Reshaping a minibinder for an Ignavibacteria thioredoxin

The target is a thioredoxin from Ignavibacteria, a member of a protein family known for thiol-disulfide exchange. Its site takes in a hydrophobic N-terminal stretch, a charged surface of helices and strands, and several loops.

Target sequence: MKFLLLLIMLFPWFLFSQAKNKIIEDQNSEPMLIGYCTREAFRDSVFASWFNPEYESYEPDSSAIEMLKERLSDARFAKQVEIIIVMGSWCDDSRMHVPHLYKILDLINYPTNEITLIAVNEDKKTEGDEIKDLAIELVPTIIFYLPALPAGRDDSELGRIVEMPGKSLEEDMFLVISR

The binder has 65 residues and forms two helices. Starting sequence: NEEWERFRAEMERFLEAQEELVFRLIEEAGSEEEAEEIEIEFNEFAKKFRRQMRYAQAEFSLRAQ

A model of the two together, with the target as the first chain:
Amino acid sequence: MKFLLLLIMLFPWFLFSQAKNKIIEDQNSEPMLIGYCTREAFRDSVFASWFNPEYESYEPDSSAIEMLKERLSDARFAKQVEIIIVMGSWCDDSRMHVPHLYKILDLINYPTNEITLIAVNEDKKTEGDEIKDLAIELVPTIIFYLPALPAGRDDSELGRIVEMPGKSLEEDMFLVISR
Amino acid sequence: NEEWERFRAEMERFLEAQEELVFRLIEEAGSEEEAEEIEIEFNEFAKKFRRQMRYAQAEFSLRAQ
Repeated sequence: MKFLLLLIMLFPWFLFSQAKNKIIEDQNSEPMLIGYCTREAFRDSVFASWFNPEYESYEPDSSAIEMLKERLSDARFAKQVEIIIVMGSWCDDSRMHVPHLYKILDLINYPTNEITLIAVNEDKKTEGDEIKDLAIELVPTIIFYLPALPAGRDDSELGRIVEMPGKSLEEDMFLVISR
Repeated sequence: NEEWERFRAEMERFLEAQEELVFRLIEEAGSEEEAEEIEIEFNEFAKKFRRQMRYAQAEFSLRAQ
């Protein structure tokens, strides 16, 4: 059984290299992220200056954290769900809620290296097709997908949190993934 | 970008073929636990595969500029 799945794992992942964590200037000649990013981007002192205090000070509702953990205890769901984060490193709402999101994900033990993180400019655009078909109008936007096993089924979005959570971020996240 | 669309179509066919194999492995599984393990391993692979396809799309888009 595992030997057949090992043949799938021989897929040549090395075929693609994407530059990440690119920094350009915003409208005020200040540094901002653009395009695909990893969590490592927030170690740069420019972004760490707002990321770290918000991450460290956020205390999510413990009841919502336990509900998220319970939902993710279903290994089929946990390994299937995908998260895409679209943010502006210039945006005050993104500077608040993105660190809070990473805190929540860490507390529930979601592997943050599996997240797709996309930074946009002040016009909510990127340099390539990173946000094509995502219908991004406001930032931050956090999108949750549950793709079906057959490839090419498009209607897998569980929901999204746009700009600001309705209750708390962790409570809104639970409502999205419990649907 | 015609080059991207051709590549995407080939890769989607590849993933679909893998899904068909996985469905057969699940049908032939000797227990529900074995079937679940197969599904979980494929879901991990598919998630990485889809993420890499997003990166590839951006790379093709940048080269077209």

All structures and outcomes here are computed predictions, plausible but not checked by measurement. Each trial makes one or more swaps in the parent sequence, meaning the best design so far, and is compared with it.

Could you say whether Gln57Arg is a favourable change for binding the target? Yes, it is predicted to be favourable. Gln57, late in the binder's second helix, only grazes the target's Asp129 and Lys132. Arginine hydrogen bonds to the backbone of both, rests against Lys132 and forms a salt bridge with the target's Asp133. Its length and positive charge probably suit this acidic loop. Arg57 joins the parent sequence.

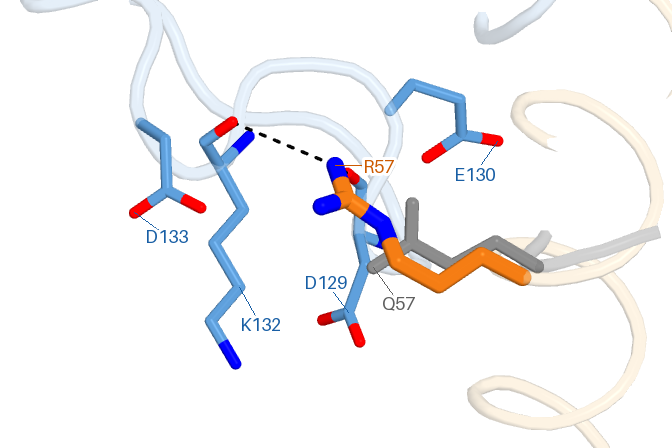
Gln57Arg, with the old side chain in gray, the new one in orange, and the target's Asp129, Glu130, Lys132 and Asp133 in blue. The close-ups each come from a single predicted structure, whose polar contacts are dashed; the description keeps to bonds found in a majority of the models.

Would you expect Leu25Met to help this binder engage the target? No, predicted engagement seems unaffected. Leu25, in the first helix, touches the target's Met1, while methionine finds no lasting partner. That contact appears to be worth little, and the parent sequence keeps leucine.

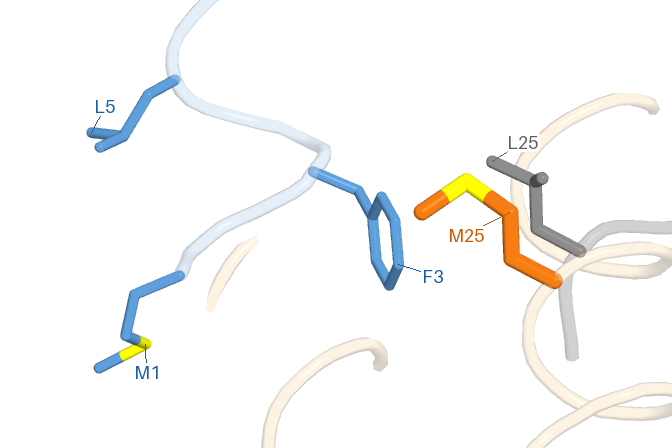
Leu25Met beside the target's Met1, Phe3 and Leu5.

Is predicted binding lower or higher after Arg50Gly/Arg57Lys? Much lower, and the binder can no longer be placed reliably on the target. Arg50, in the second helix, pairs with the target's Glu82 and lies against its Pro147. Glycine removes that side chain and tends to loosen helices, while lysine at 57 keeps the charge but offers fewer hydrogen bond donors. The blame cannot be divided, and neither swap is kept.

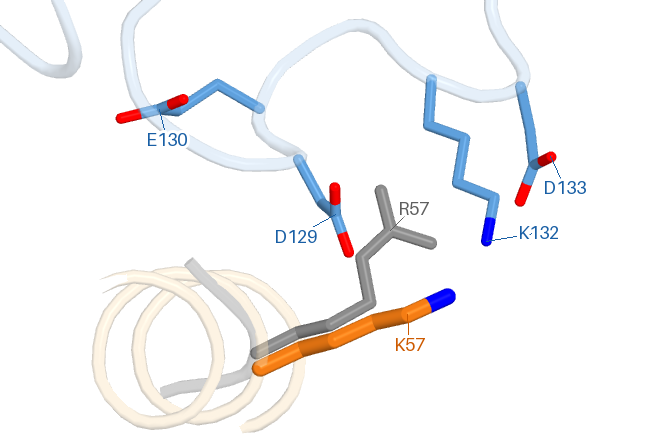
Arg57Lys with the target's Asp129, Glu130, Lys132 and Asp133.

Can Phe14Ser/Asn43Thr be regarded as beneficial for engagement? No, it is predicted to be highly detrimental, leaving no trustworthy bound arrangement. In the parent sequence, Phe14 of the first helix meets the target's Phe11, and Asn43 of the second meets the target's Lys79 and Gln80. Serine gives up an aromatic surface, and threonine branches close to the backbone, which helices often tolerate poorly. Either could be responsible, and both are dropped.

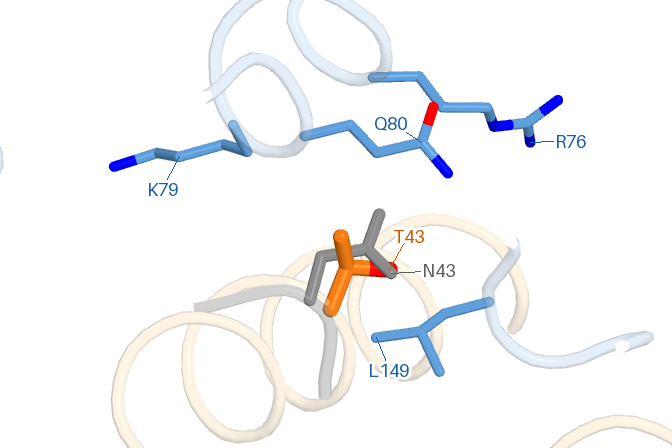
Asn43Thr with the target's Arg76, Lys79, Gln80 and Leu149.

True or false: Glu34Lys makes this a weaker binder. False; its predicted binding barely shifts. Glu34, early in the second helix, forms a salt bridge with the target's Lys2, whereas lysine makes no stable contact. A charge pair so near the target's chain end may be too exposed to contribute much. The parent sequence is unchanged.

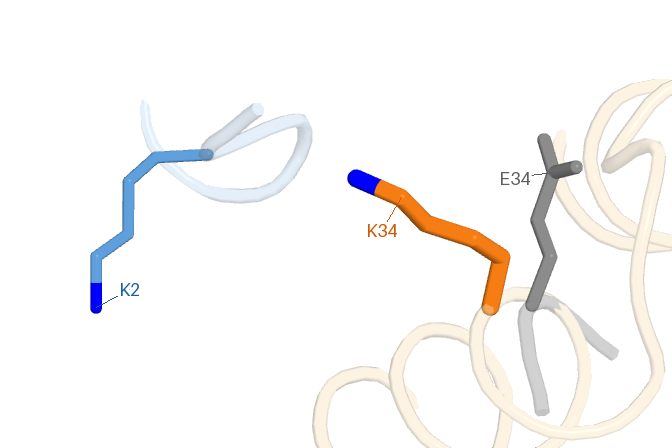
Glu34Lys and the target's Lys2.

Is Lys47Ala a favourable change for binding? No, it is predicted to be very unfavourable. From the middle of the second helix, Lys47 hydrogen bonds to the target's backbone at Ala78, Lys79 and Val81, and also to the target's Tyr110, while forming a salt bridge with its Glu114. Alanine's methyl group can replace none of these bonds, and the binder's placement becomes uncertain. Lys47 looks like an anchor, and it stays.

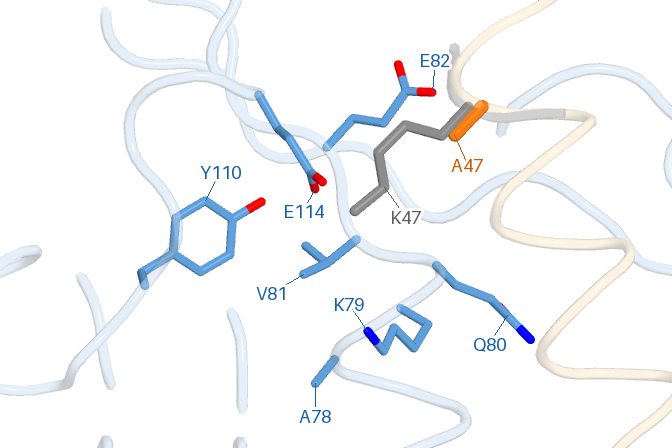
Lys47Ala among the target's Ala78, Lys79, Gln80, Val81, Glu82, Tyr110 and Glu114.

Would you expect Leu25Phe to help the binder engage? No, modelled engagement is about the same. The ring touches the target's Leu4, where leucine touches its Met1. With leucine, methionine and phenylalanine faring alike, this position seems indifferent to the exact hydrophobic shape. Leu25 remains.

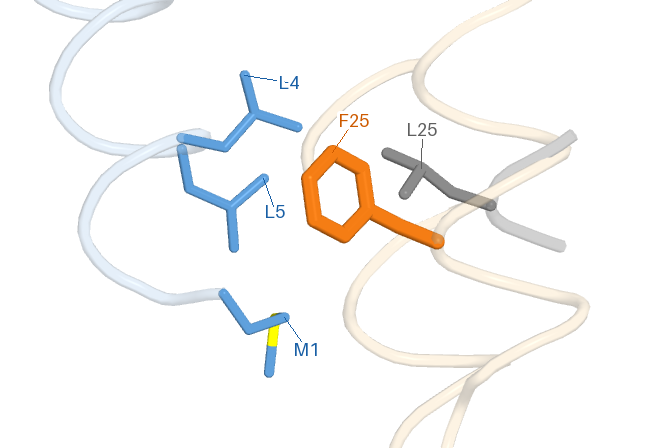
Leu25Phe beside the target's Met1, Leu4 and Leu5.

Is binding expected to be lower or higher after Arg57Glu? Lower. Glutamate gains a salt bridge with the target's Lys132, but loses arginine's backbone hydrogen bonds and its pairing with the target's Asp133. It also puts negative charge near the target's Asp129. Despite its lysine, this loop seems to prefer a positive hydrogen bond donor, and Arg57 is retained.

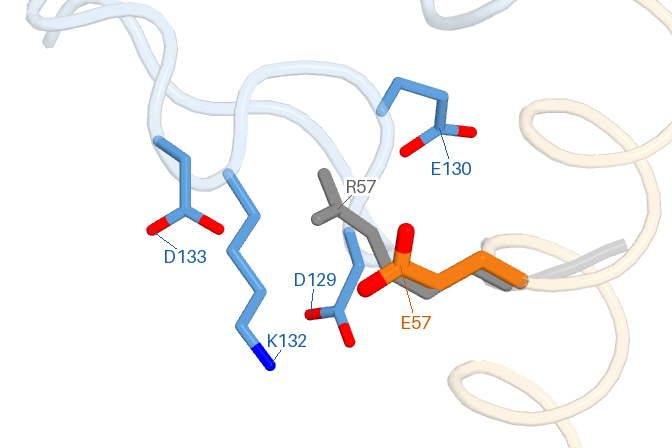
Arg57Glu with the target's Asp129, Glu130, Lys132 and Asp133.

Can Glu16Arg be regarded as beneficial? No, it is predicted to be inconsequential. Glu16, in the first helix, pairs with the target's Arg153, and arginine in its place has no steady partner. As at binder position 34, a salt bridge appears dispensable. The swap is not carried forward.

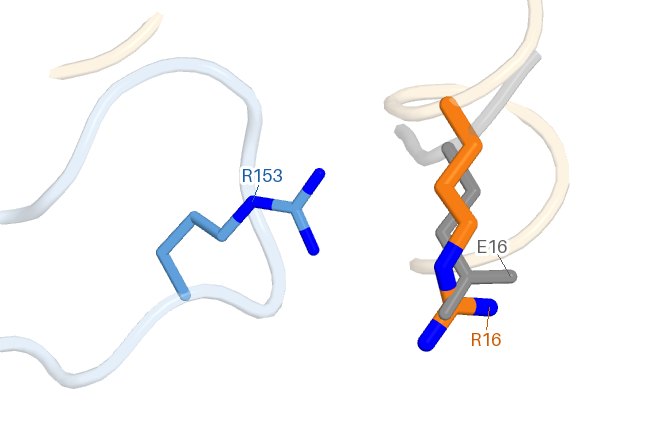
Glu16Arg and the target's Arg153.

True or false: Arg54Phe weakens binding. True, predicted binding becomes far weaker, with no dependable picture of the complex. Arg54, in the second helix, forms a salt bridge with the target's Glu82 and hydrogen bonds to its Thr116, while the binder's backbone here bonds to the target's Tyr36. A rigid, uncharged ring is probably a poor match for these polar partners. The parent sequence keeps Arg54.

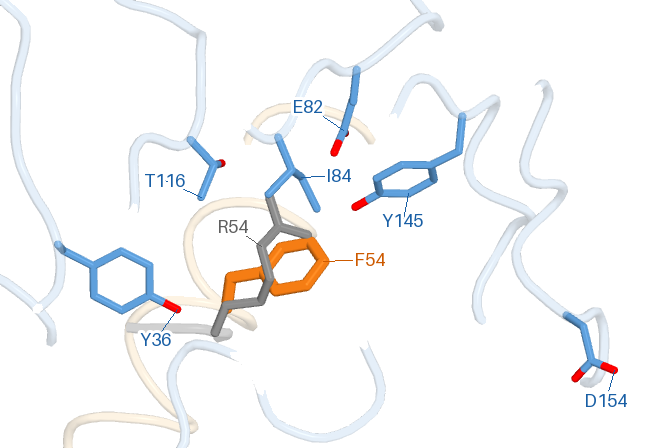
Arg54Phe with the target's Tyr36, Glu82, Ile84, Thr116, Tyr145 and Asp154.

Could you say whether Phe45Leu is favourable for binding? No, the prediction is unfavourable. Phe45, in the second helix, nestles against the target's Ile8, Phe11 and Trp13, whereas leucine reaches only its Met9. The binder's Phe14 also loses touch with the target's Phe11. A broad ring may hold this hydrophobic cluster together better than a smaller aliphatic group, and Phe45 stays.

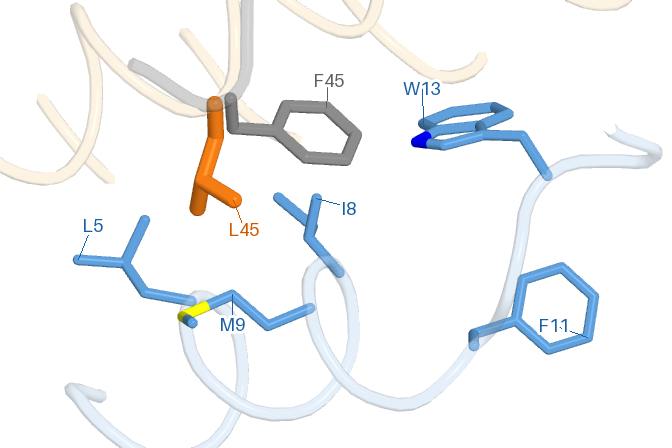
Phe45Leu among the target's Leu5, Ile8, Met9, Phe11 and Trp13.

Would you expect Tyr55Gln to help engagement? No, it is predicted to hinder it severely. Tyr55, in the second helix, lies against the target's Gln18, Lys20 and Tyr36, and its backbone bonds to that Gln18. With glutamine, no convincing bound position emerges, perhaps because the flat ring is needed to span these separate parts of the target chain. The swap is discarded.

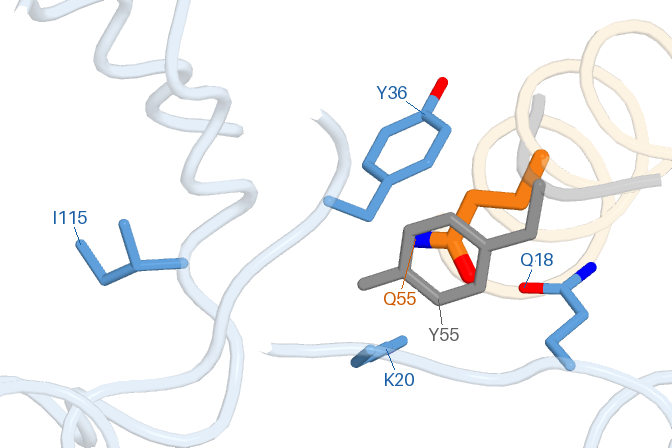
Tyr55Gln with the target's Gln18, Lys20, Tyr36 and Ile115.

Is computed binding lower or higher after Glu12Met/Arg51Gln? Higher. In the first helix, Glu12 has no steady contact, and methionine just brushes the target's Gly152. In the second, Arg51 leans on the target's Glu114 and bonds to its backbone, while glutamine bonds to the backbone of the target's Ile115 instead. The shorter amide may fit more comfortably, but neither swap is tested alone, so neither can take the credit. Both enter the parent sequence.

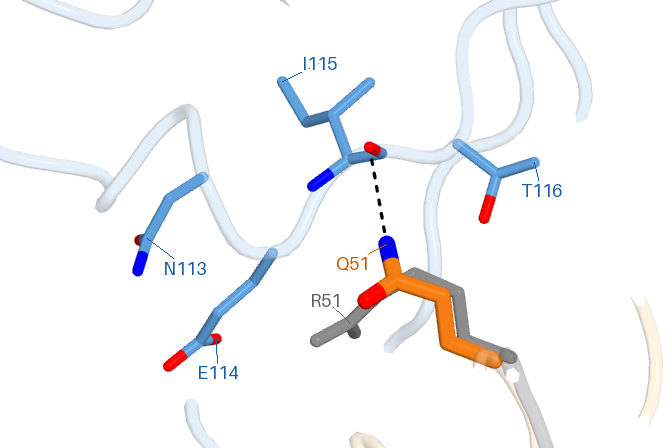
Arg51Gln beside the target's Asn113, Glu114, Ile115 and Thr116.

Can Ile40Tyr be regarded as beneficial for engagement? No, it is predicted to be strongly detrimental, and where the binder sits becomes unclear. Ile40, in the second helix, fits against Ala75, Arg76 and Lys79 on a target helix. Tyrosine is plausibly too bulky for the space between these two helices. Isoleucine is kept.

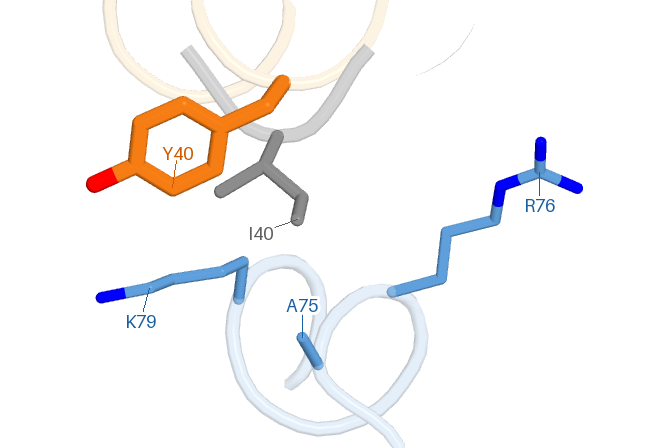
Ile40Tyr with the target's Ala75, Arg76 and Lys79.

True or false: Met11Phe/Arg54Phe makes this a weaker binder. True, it is predicted to be far weaker, with no reliable bound structure. The binder's Met11, in the first helix, touches the target's Phe11. In the current parent sequence, Arg54 only skims target residues such as Tyr36, Ile84 and Thr116, so its contacts do not explain so large a loss. Still, Arg54Phe does similar harm alone in the earlier trial, making it the likelier cause. Neither swap is kept.

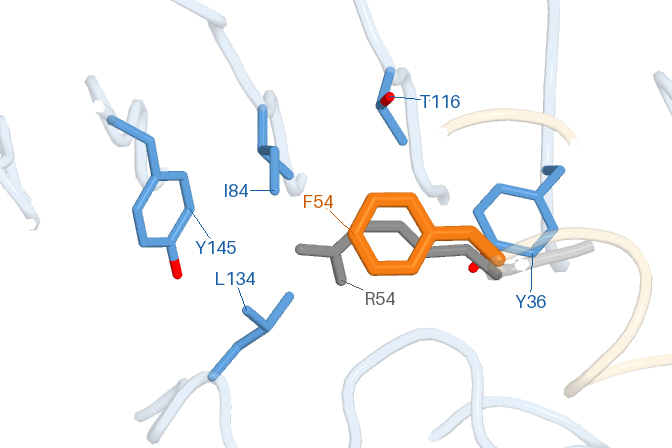
Arg54Phe with the target's Tyr36, Ile84, Thr116, Leu134 and Tyr145.

Is Glu19Gln a favourable change for binding the target? Yes, the prediction is favourable. Glu19, in the first helix, lies along the target's Leu149, Pro150 and Ala151 and bonds to the backbone of Ala151. Glutamine keeps just the Ala151 contact and its hydrogen bond. Elsewhere, the binder's Phe42 and Ala46 settle onto the target's Pro150, and the binder's Glu36 gains a salt bridge with the target's Arg76. Removing the charge may let the proline-bearing loop sit better against the second helix. Gln19 joins the parent sequence.

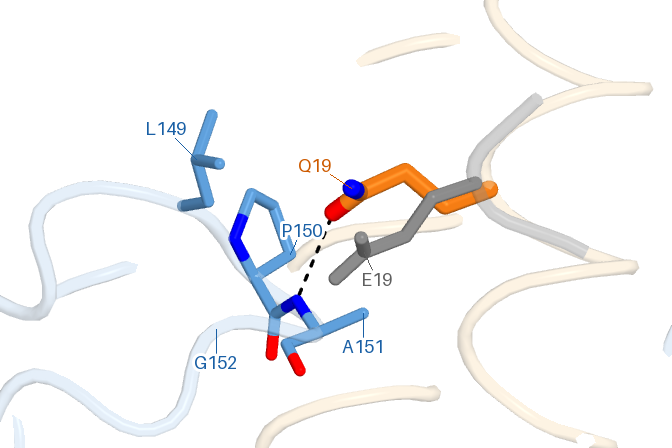
Glu19Gln beside the target's Leu149, Pro150, Ala151 and Gly152.

Would you expect Phe14Val/Glu44Arg to help the binder engage? No, it is predicted to hinder engagement. Valine at 14 still touches the target's Phe11, though it is a smaller side chain. In the second helix, Glu44 forms a salt bridge with the target's Lys79, albeit near its Glu114, and arginine turns that bridge into a meeting of positive charges. The binder's Glu36 and Arg54 also lose their salt bridges. Repulsion, the missing ring or both may be at fault, and the pair is dropped.

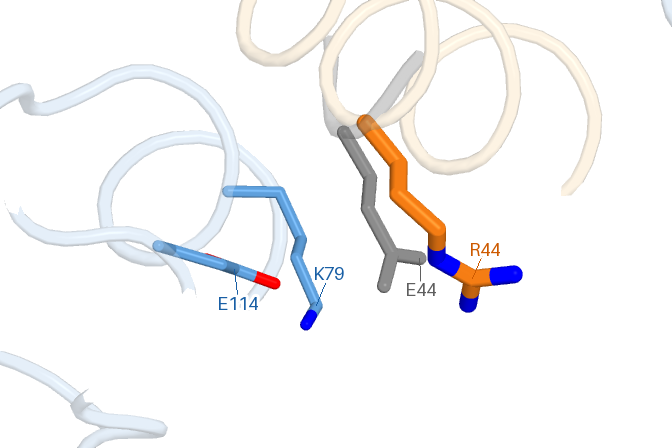
Glu44Arg with the target's Lys79 and Glu114.

The best design overall carries Glu12Met/Glu19Gln/Arg51Gln/Gln57Arg. It is predicted to bind far better than the starting design, and its interface is modelled with confidence.

Final sequence: NEEWERFRAEMMRFLEAQQELVFRLIEEAGSEEEAEEIEIEFNEFAKKFRQQMRYARAEFSLRAQ

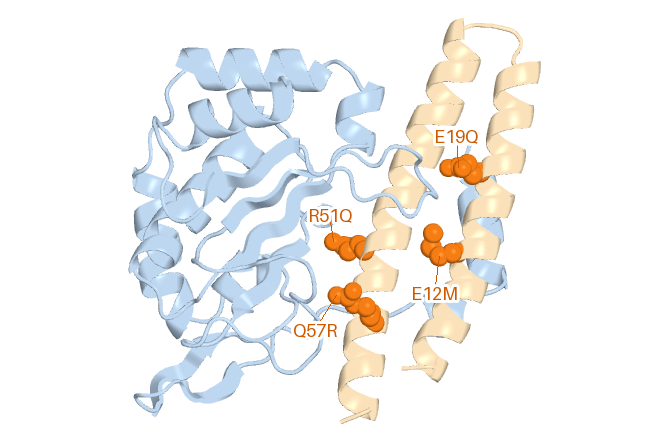
The whole final complex, with the target in pale blue, the binder in pale orange and the side chains that differ from the start as orange spheres.

The predictions favour a binder whose second helix carries most of the interface. On that helix they favour Lys47 for the target's backbone around Ala78 to Val81, Arg54 near the target's Glu82, and Arg57 for the target's acidic loop at Asp129. They also favour compact Ile40 against the target helix, aromatic Phe45 at the hydrophobic N-terminal stretch, and Tyr55 across the target's Gln18 and Tyr36. In the first helix, neutral Gln19 is preferred to glutamate beside the target's Ala151.

Support for the binder's Met12 and Gln51, and for keeping its Phe14, Asn43, Glu44 and Arg50, comes only from paired swaps. Binder positions 16, 25 and 34 seem tolerant of the swaps tried. The predictions argue against trimming Lys47 to alanine, giving up the rings at 45 and 55, putting bulky aromatics at 40 or 54, and bringing negative charge to position 57.